Student: What is the target, and where does the binder sit on it?

Tutor: It is a CYTH domain-containing protein from Actinomycetaceae, possibly just one domain of it. The binder, a nanobody, covers several strands and the loops beside them. None of these designs has been made or tested, so all structures and binding effects are predictions.

Student: Here is the target sequence: MGVEVERKFLVSGAGWRDLVARSAPIRQGYLLAEPQKVVRVRQFGQRAFLTIKGKQTGLARPEFEYVIPPTDAPGLLRMCSGVVEKVRYDLSVPAALWTVDVFEGANAGLVVLEIEDEPGQDRVSALTRADLPAWVGEEVSEDFAYTNAALSKKPFSTWERA

And here is the starting nanobody, numbered sequentially rather than by an antibody scheme: QVQLQESGGGLVQPGGSLTLSCAASGYTDPIYLSGWFRQAPGKENEGVAAIATGNGVATYADSVKGRFTISRDNAKDTVYLRMNSLKPEDTAIYYCASRAIRRGSSRYLHYWGQGTQVTVSS

Computed backbone of the complex, before any changes:
């Protein structure tokens, strides 16, 4: 059980495409999305999962994930008020876990990089602009609107233009 | 039980070459990325190179580009790091690492070797 530490950035270029190690489509929705309890349904490639997350207690947030029959996932997703669709690209980057999510459907146009430390490492919090490729844009780590749960309710296509 | 065993470290003079290898066994989940980290005395560890298992896409830290080459022999489950034009600042313990996605969940799995010492000094 571990505490997830991640940073999230908008993507402003295409240079990451040369770094892709693998990819898979994701469709996910939330049966319950509260600060203390999350129940998430996710189709990820050819598999489907039910994830239950609890309240953070001390240094850890309880998380339980179960493989479910892929044929049940569409029905469970229809019970959700909104579904996030994206393709997740895992990048061939040493040092940390880098994933680029290219959103589709109601969130089309949104491309997000997530960077997470390898277990037992503490390098991601110290990254600066100079450490990041030119295609990495604005950091949105603390912007709730960019969370999957928030995007499932107020998708990117509905955001007001300035 | 997943085991990663590095070998090929040693003492070499500046400008010299070494090839590290990392033999892997015991995987039960598909590996999609293999790589090397290093840690010099008094410094944080640093990602050196990574290679994708499926398509062979390789990446390198800026400090080693052009000098180091990562490769993988999928039949032997072995990853290599060929290090040319070695410099004193390359002195470190080098760790093999690999990354998988767990078959029974959507979580990432990370495996590390025990490390092998590389020392570059005149």
């Amino acid at each position: 059980m571990g505490v997830e530490v991640e940073r999230k950035f908008l993507v402003s270029g295409a240079g990451w495409r040369d770094l892709v190690a693998r990819s898979a489509p994701i469709r996910q929705g939330y049966l319950l999305a509260e600060p203390q309890k999350v129940v998430r349904v996710r189709q990820f490639g050819q598999r489907a999962f039910l994830t239950i997350k609890g309240k953070q207690t001390g240094l850890a947030r309880p998380e339980f994930e179960y493989v479910i029959p892929p044929t049940d996932a569409p029905g469970l997703l229809r019970m959700c008020s909104g579904v996030v669709e994206k393709v997740r690209y895992d990048l061939s980057v040493p040092a940390a876990l880098w994933t680029v999510d290219v959103f589709e459907g109601a969130n089309a146009g949104l491309v997000v990089l997530e960077i997470e430390d390898e277990p037992g490492q503490d390098r991601v919090s110290a990254l600066t602009r100079a450490d990041l490729p030119a295609w990495v844009g604005e950091e949105v780590s603390e912007d709730f609107a960019y969370t999957n749960a928030a995007l499932s309710k107020k998708p990117f296509s509905t955001w007001e233009r300035a | 039980q997943v085991q990663l065993q590095e070998s090929g470290g040693g003492l070499v003079q500046p400008g010299g070459s070494l090839t590290l290898s990392c033999a892997a066994s015991g995987y039960t989940d598909p590996i999609y990325l293999s790589g090397w980290f290093r840690q010099a005395p008094g410094k944080e560890n640093e990602g050196v190179a990574a290679i994708a298992t499926g398509n062979g896409v390789a990446t390198y830290a800026d400090s080693v580009k052009g000098r180091f080459t990562i490769s993988r022999d999928n039949a032997k489950d072995t990853v290599y790091l060929r290090m040319n034009s070695l410099k004193p600042e390359d002195t470190a313990i080098y760790y093999c690492a690999s990354r998988a996605i767990r078959r029974g969940s959507s979580r990432y799995l990370h495996y590390w070797g025990q490390g092998t010492q590389v020392t570059v000094s005149s």

The first candidate is A52G, in CDR2. The alanine rests against target A21. What happens?

Tutor: The substitution is predicted to be deleterious. Glycine only grazes target A21 and S92. Binder N55 now packs on A21 and binder A50 bonds to the S92 backbone, but these apparently cannot replace the methyl group's fit. We keep the starting design.

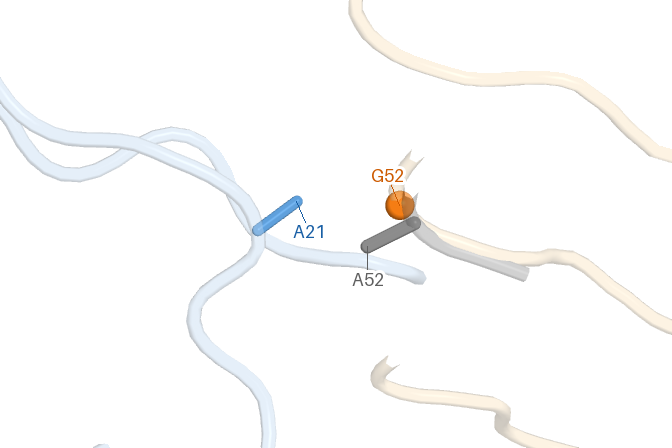
A52G beside target A21, with the old side chain gray, the new one orange and target residues blue. Each close-up shows one of several predicted models, with close polar atoms joined by dashes; only those that persist from model to model count as bonds in the text.

Student: What about R102V/G104Q in CDR3? The backbone of R102 hydrogen-bonds to target R47, and G104 just brushes target F49, E65 and V67.

Tutor: The pair is predicted to be neutral and is not kept. Valine makes the same backbone bond, which needs no particular side chain, and glutamine hardly reaches F49 and V67.

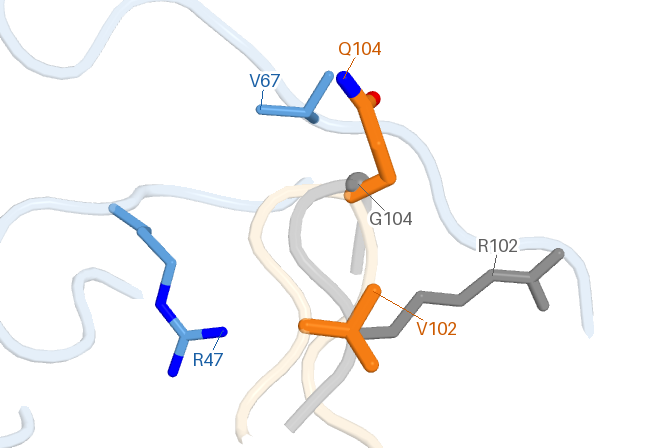
R102V/G104Q with target R47 and V67.

Student: In CDR1, Y32 lies against target A21, R22 and D90, while S34 has no steady contact. How does Y32W/S34L fare?

Tutor: It is predicted to be beneficial and becomes the best design so far. W32 has the same partners, perhaps covering them better with its broader ring, and L34 still makes no steady contact. Binder R99 gains a hydrogen bond to the target V93 backbone, Y108 one to target R22, and R107 a salt bridge to target E4. Binder H110 loses its packing on E118, and W112 on Q121. Neither substitution appears alone, so the credit cannot be divided.

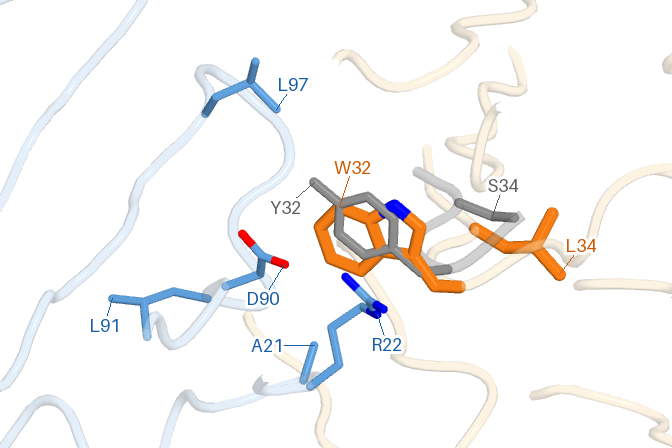
Y32W/S34L with target A21, R22, D90, L91 and L97.

Student: Y108 in CDR3 now hydrogen-bonds to target R22 and D90, and packs on D90. What does Y108R do?

Tutor: It is predicted to be strongly deleterious, and we drop it. The tyrosine's contacts vanish, and the arginine lands near target R88, which likely repels it. Binder F37 also loses target A95, and the R107 bridge to E4 goes.

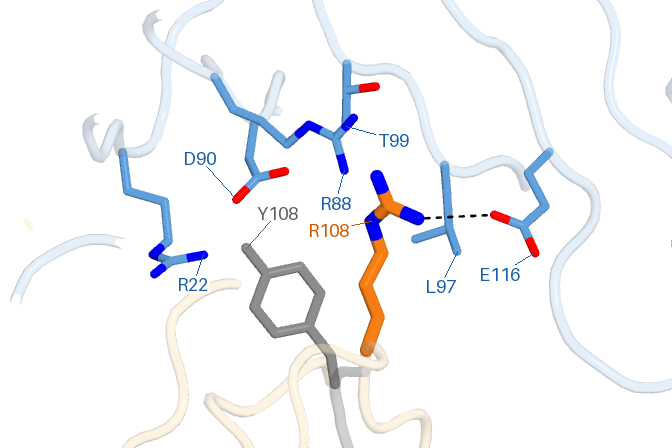
Y108R with target R22, R88, D90, L97, T99 and E116.

Student: H110, also in CDR3, touches target L97 and P119 and hydrogen-bonds to E118. What about H110F?

Tutor: This one is predicted to be beneficial, and it joins Y32W/S34L in the best design so far. Phenylalanine packs on E118 and P119, while binder R99 stops packing on L97. A nonpolar ring against the proline and the glutamate's carbons may be worth more than the lost hydrogen bond.

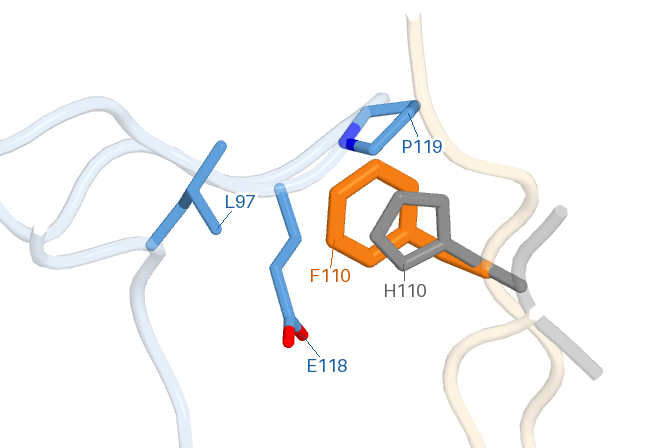
H110F with target L97, E118 and P119.

Student: G104 makes only glancing contact with target F49 and V67. Does G104Y change anything?

Tutor: The effect is predicted to be neutral, so glycine stays. Tyrosine does pack on V67, but this spot seems to offer room without reward.

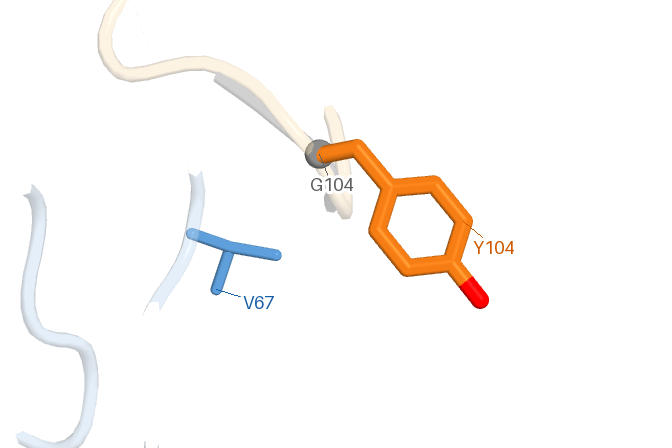
G104Y beside target V67.

Student: I101 in CDR3 leans on target R22. How does I101S do?

Tutor: It is predicted to be deleterious and is left behind. Serine hydrogen-bonds to R22, but binder Y108 loses its own bond to that arginine. Isoleucine's nonpolar bulk may hold the long side chain where the tyrosine can reach it.

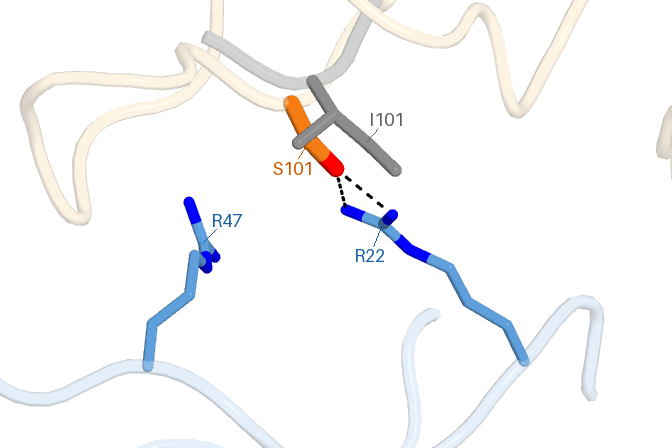
I101S with target R22 and R47.

Student: With F110 present, Y108 bonds to target R22 and D90 and packs on D90 and L97. What does Y108R do in this setting?

Tutor: Again it is predicted to be strongly deleterious, so tyrosine stays. The arginine forms a salt bridge with D90 and touches L97, yet it remains near R88 and has no bond to R22. Binder S106 also slips off target F44. One attractive charge pair evidently cannot offset the lost ring and a positive neighbor.

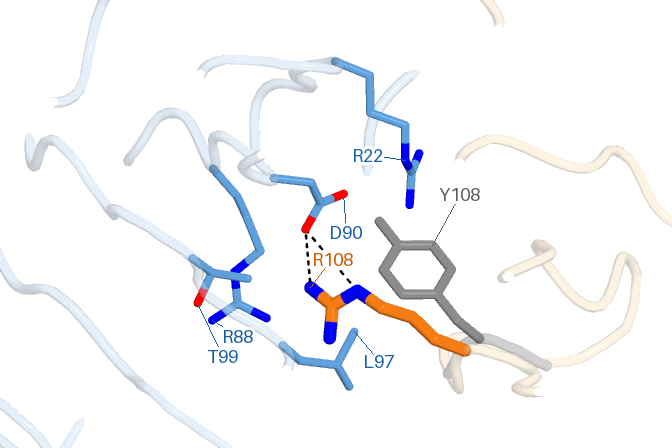
Y108R with target R22, R88, D90, L97 and T99.

Student: In CDR2, V57 packs on target L19, and its backbone bonds to target S92. What about V57S?

Tutor: The prediction is that it is deleterious, and valine is retained. Serine hydrogen-bonds to S92 and the target D18 backbone but gives up the packing on L19. Polar bonds that compete with water are probably a poor trade for covering a leucine.

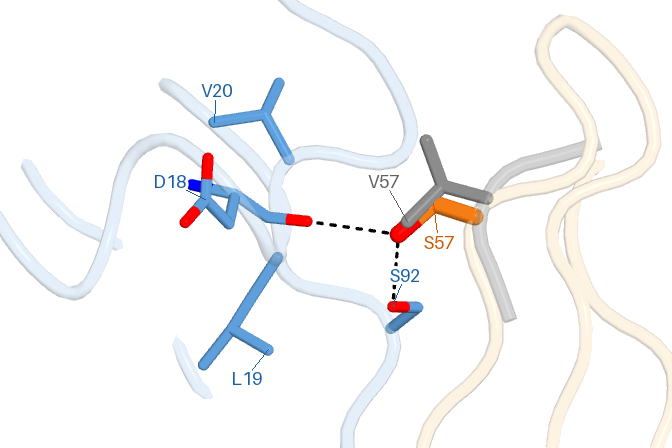
V57S with target D18, L19, V20 and S92.

Student: Consider L33W/G104Y. L33 in CDR1 sits against target S92, and G104 skims target F49 and V67.

Tutor: That candidate is predicted to be strongly deleterious and is discarded. The nanobody adopts a different pose, with W33 packing on target L59 and A60 and bonding to the L59 backbone, and Y104 lying on target R22. Since G104Y alone is neutral, suspicion falls on the tryptophan, which may be too large for the original site.

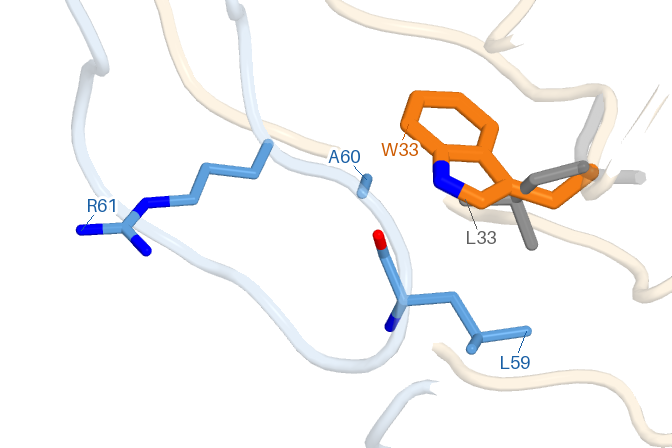
L33W with target L59, A60 and R61, the old binder laid onto the new pose.

Student: S106 in CDR3 nestles against target F44 and F49, and both its backbone and side chain bond to target E65. What happens with S106R?

Tutor: It is predicted to be strongly deleterious, so we keep serine. Arginine still touches the phenylalanines, but loses the E65 bonds and brings positive charge near target R22. Binder S105 loses its backbone bond to R47, and Y108 its bond to R22, suggesting that the long side chain disturbs the loop.

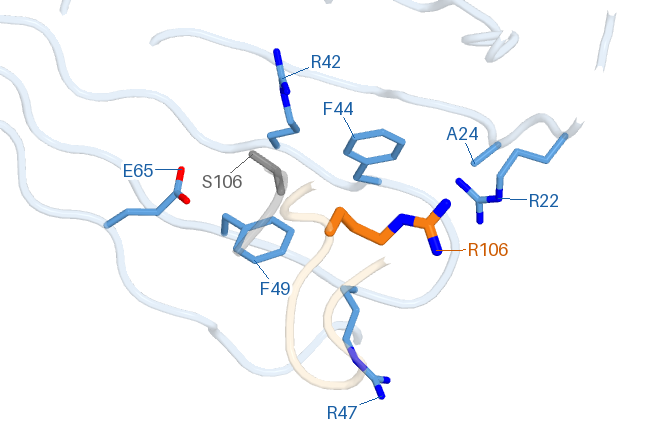
S106R with target R22, A24, R42, F44, R47, F49 and E65.

Student: How about L33W/G54N? L33 packs on target S92, and G54 in CDR2 has no steady partner.

Tutor: The pair is predicted to be strongly deleterious and is set aside. W33 packs on target P94 and bonds to the V93 backbone, while N54 bonds to the target A21 backbone. Binder R99 shifts its bond from V93 to A95. These contacts do not explain so large a drop. Both L33W candidates fare badly, though G54N may contribute here.

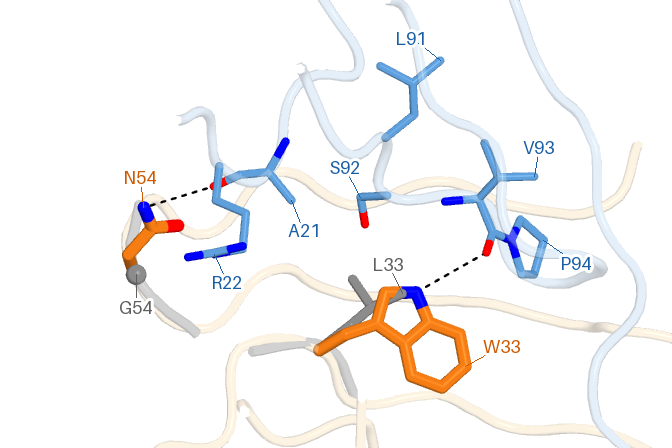
L33W/G54N with target A21, R22, L91, S92, V93 and P94.

Student: R99 in CDR3 bonds to the backbone of target V93 and A96 and forms a salt bridge with E118. F110 packs on E118 and P119. What does R99F/F110K do?

Tutor: This too is predicted to be strongly deleterious, and neither substitution is kept. F99 packs on A96 and L97, K110 packs on E118 without a salt bridge, and binder S105 loses its bond to R47. Losing the arginine's polar network is a plausible cause, but so is losing the ring on P119.

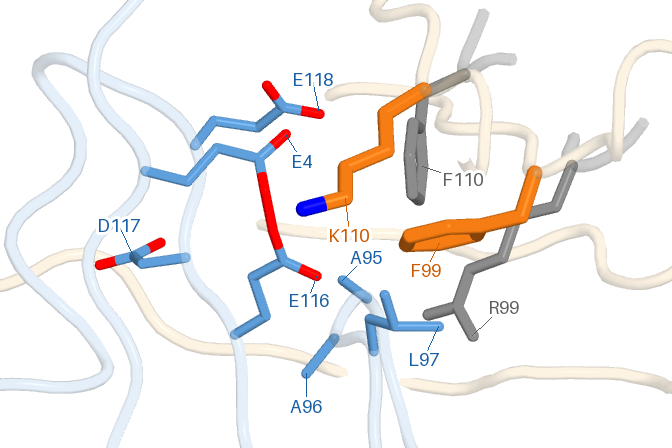
R99F/F110K with target E4, A95, A96, L97, E116, D117 and E118.

Student: T59 in CDR2 packs on target S92 and hydrogen-bonds to its backbone. What about T59S?

Tutor: It is predicted to be beneficial and is carried into the best design so far. Serine keeps the hydrogen bond without the packing, and binder A50 gains contact with target V93. Removing the methyl group may let this face settle closer.

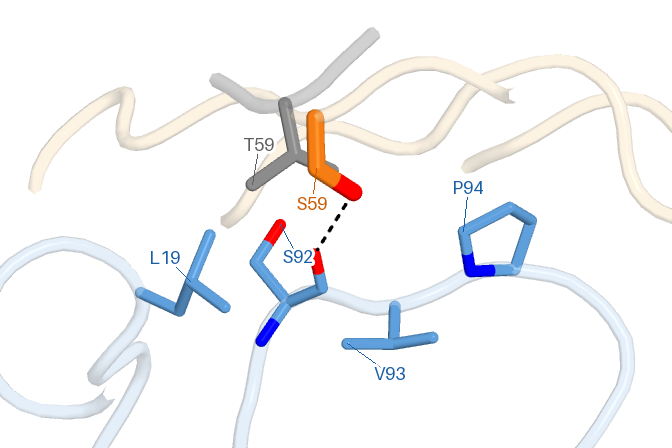
T59S with target L19, S92, V93 and P94.

Student: And S59R, replacing that serine bonded to the target S92 backbone?

Tutor: Arginine there is predicted to be strongly deleterious, so serine remains. R59 reaches target L19, but the S92 bond and the A50 contact with V93 both disappear. The position seems to suit a small hydroxyl side chain.

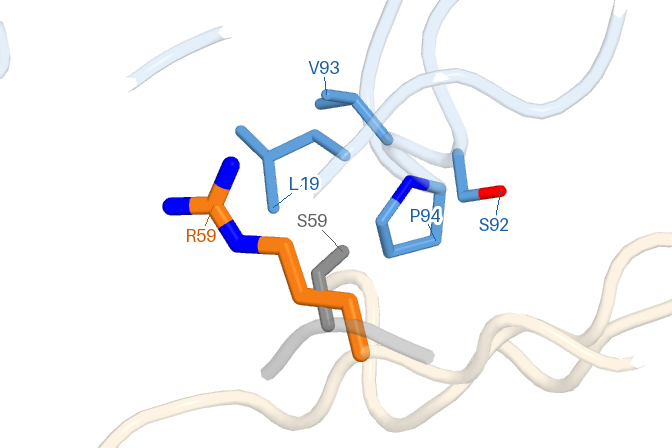
S59R with target L19, S92, V93 and P94.

Student: Back at S106, with its packing on target F44 and F49 and its bonds to E65, how does S106K fare?

Tutor: It is predicted to be strongly deleterious and is rejected. Lysine packs on target R42 and F44, close to the positive charges of R40 and R42. The E65 bonds go, binder S105 loses R47 and E65, and A50 loses V93. As with arginine, length and charge both look ill suited.

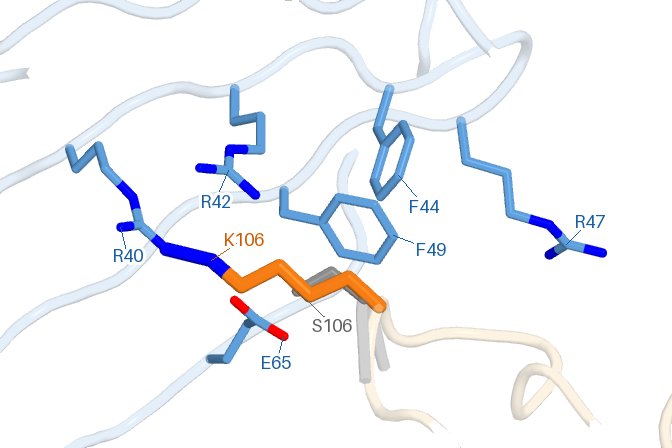
S106K with target R40, R42, F44, R47, F49 and E65.

Student: R107 in CDR3 forms a salt bridge with target E63. What about R107Y?

Tutor: It is predicted to be strongly deleterious, and arginine stays. The variant cannot be placed reliably on the target, so its contacts are unknown. Losing the charge pair may be responsible.

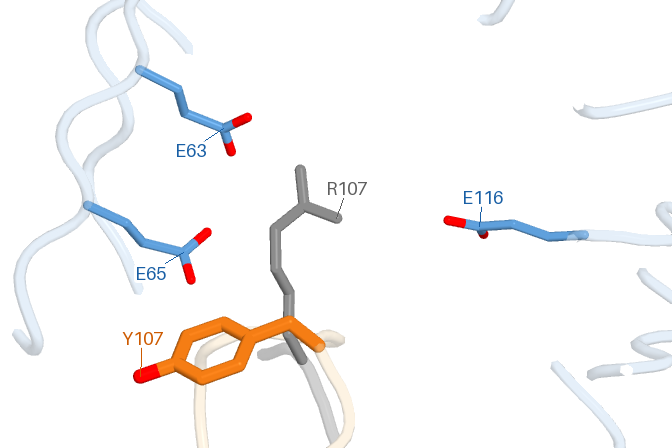
R107Y laid onto the earlier design's pose, with target E63, E65 and E116.

Student: Which design is best overall?

Tutor: The one carrying Y32W/S34L/T59S/H110F. It is predicted to be far better than the start, with a confidently modelled interface. Its sequence is: QVQLQESGGGLVQPGGSLTLSCAASGYTDPIWLLGWFRQAPGKENEGVAAIATGNGVASYADSVKGRFTISRDNAKDTVYLRMNSLKPEDTAIYYCASRAIRRGSSRYLFYWGQGTQVTVSS

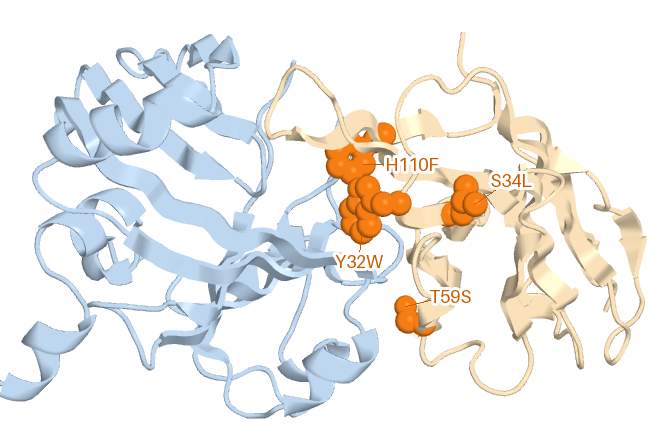
The final complex, with the target pale blue, the binder pale orange and side chains that differ from the start as orange spheres.

Student: So what does this target want from a binder?

Tutor: The predictions favor nonpolar cover at several spots: binder A52 on target A21, V57 on L19, I101 on R22 and F110 on E118 and P119. Around target R22, D90 and L97 they favor Y108, whose ring packs while its hydroxyl bonds, and W32, introduced together with L34.

They also favor small hydroxyl side chains, with binder S59 at the target S92 backbone and S106 at E65, F44 and F49. Arginine suits binder 107 opposite E63, and probably 99 opposite E118 and the nearby backbone. Positions 102 and 104 appear tolerant.

The predictions argue against positive charge at 106 or 108, where target arginines lie close, against a long side chain at 59, and probably against tryptophan at 33. They also discourage trimming the nonpolar side chains at 52, 57 and 101, even when new hydrogen bonds appear in exchange.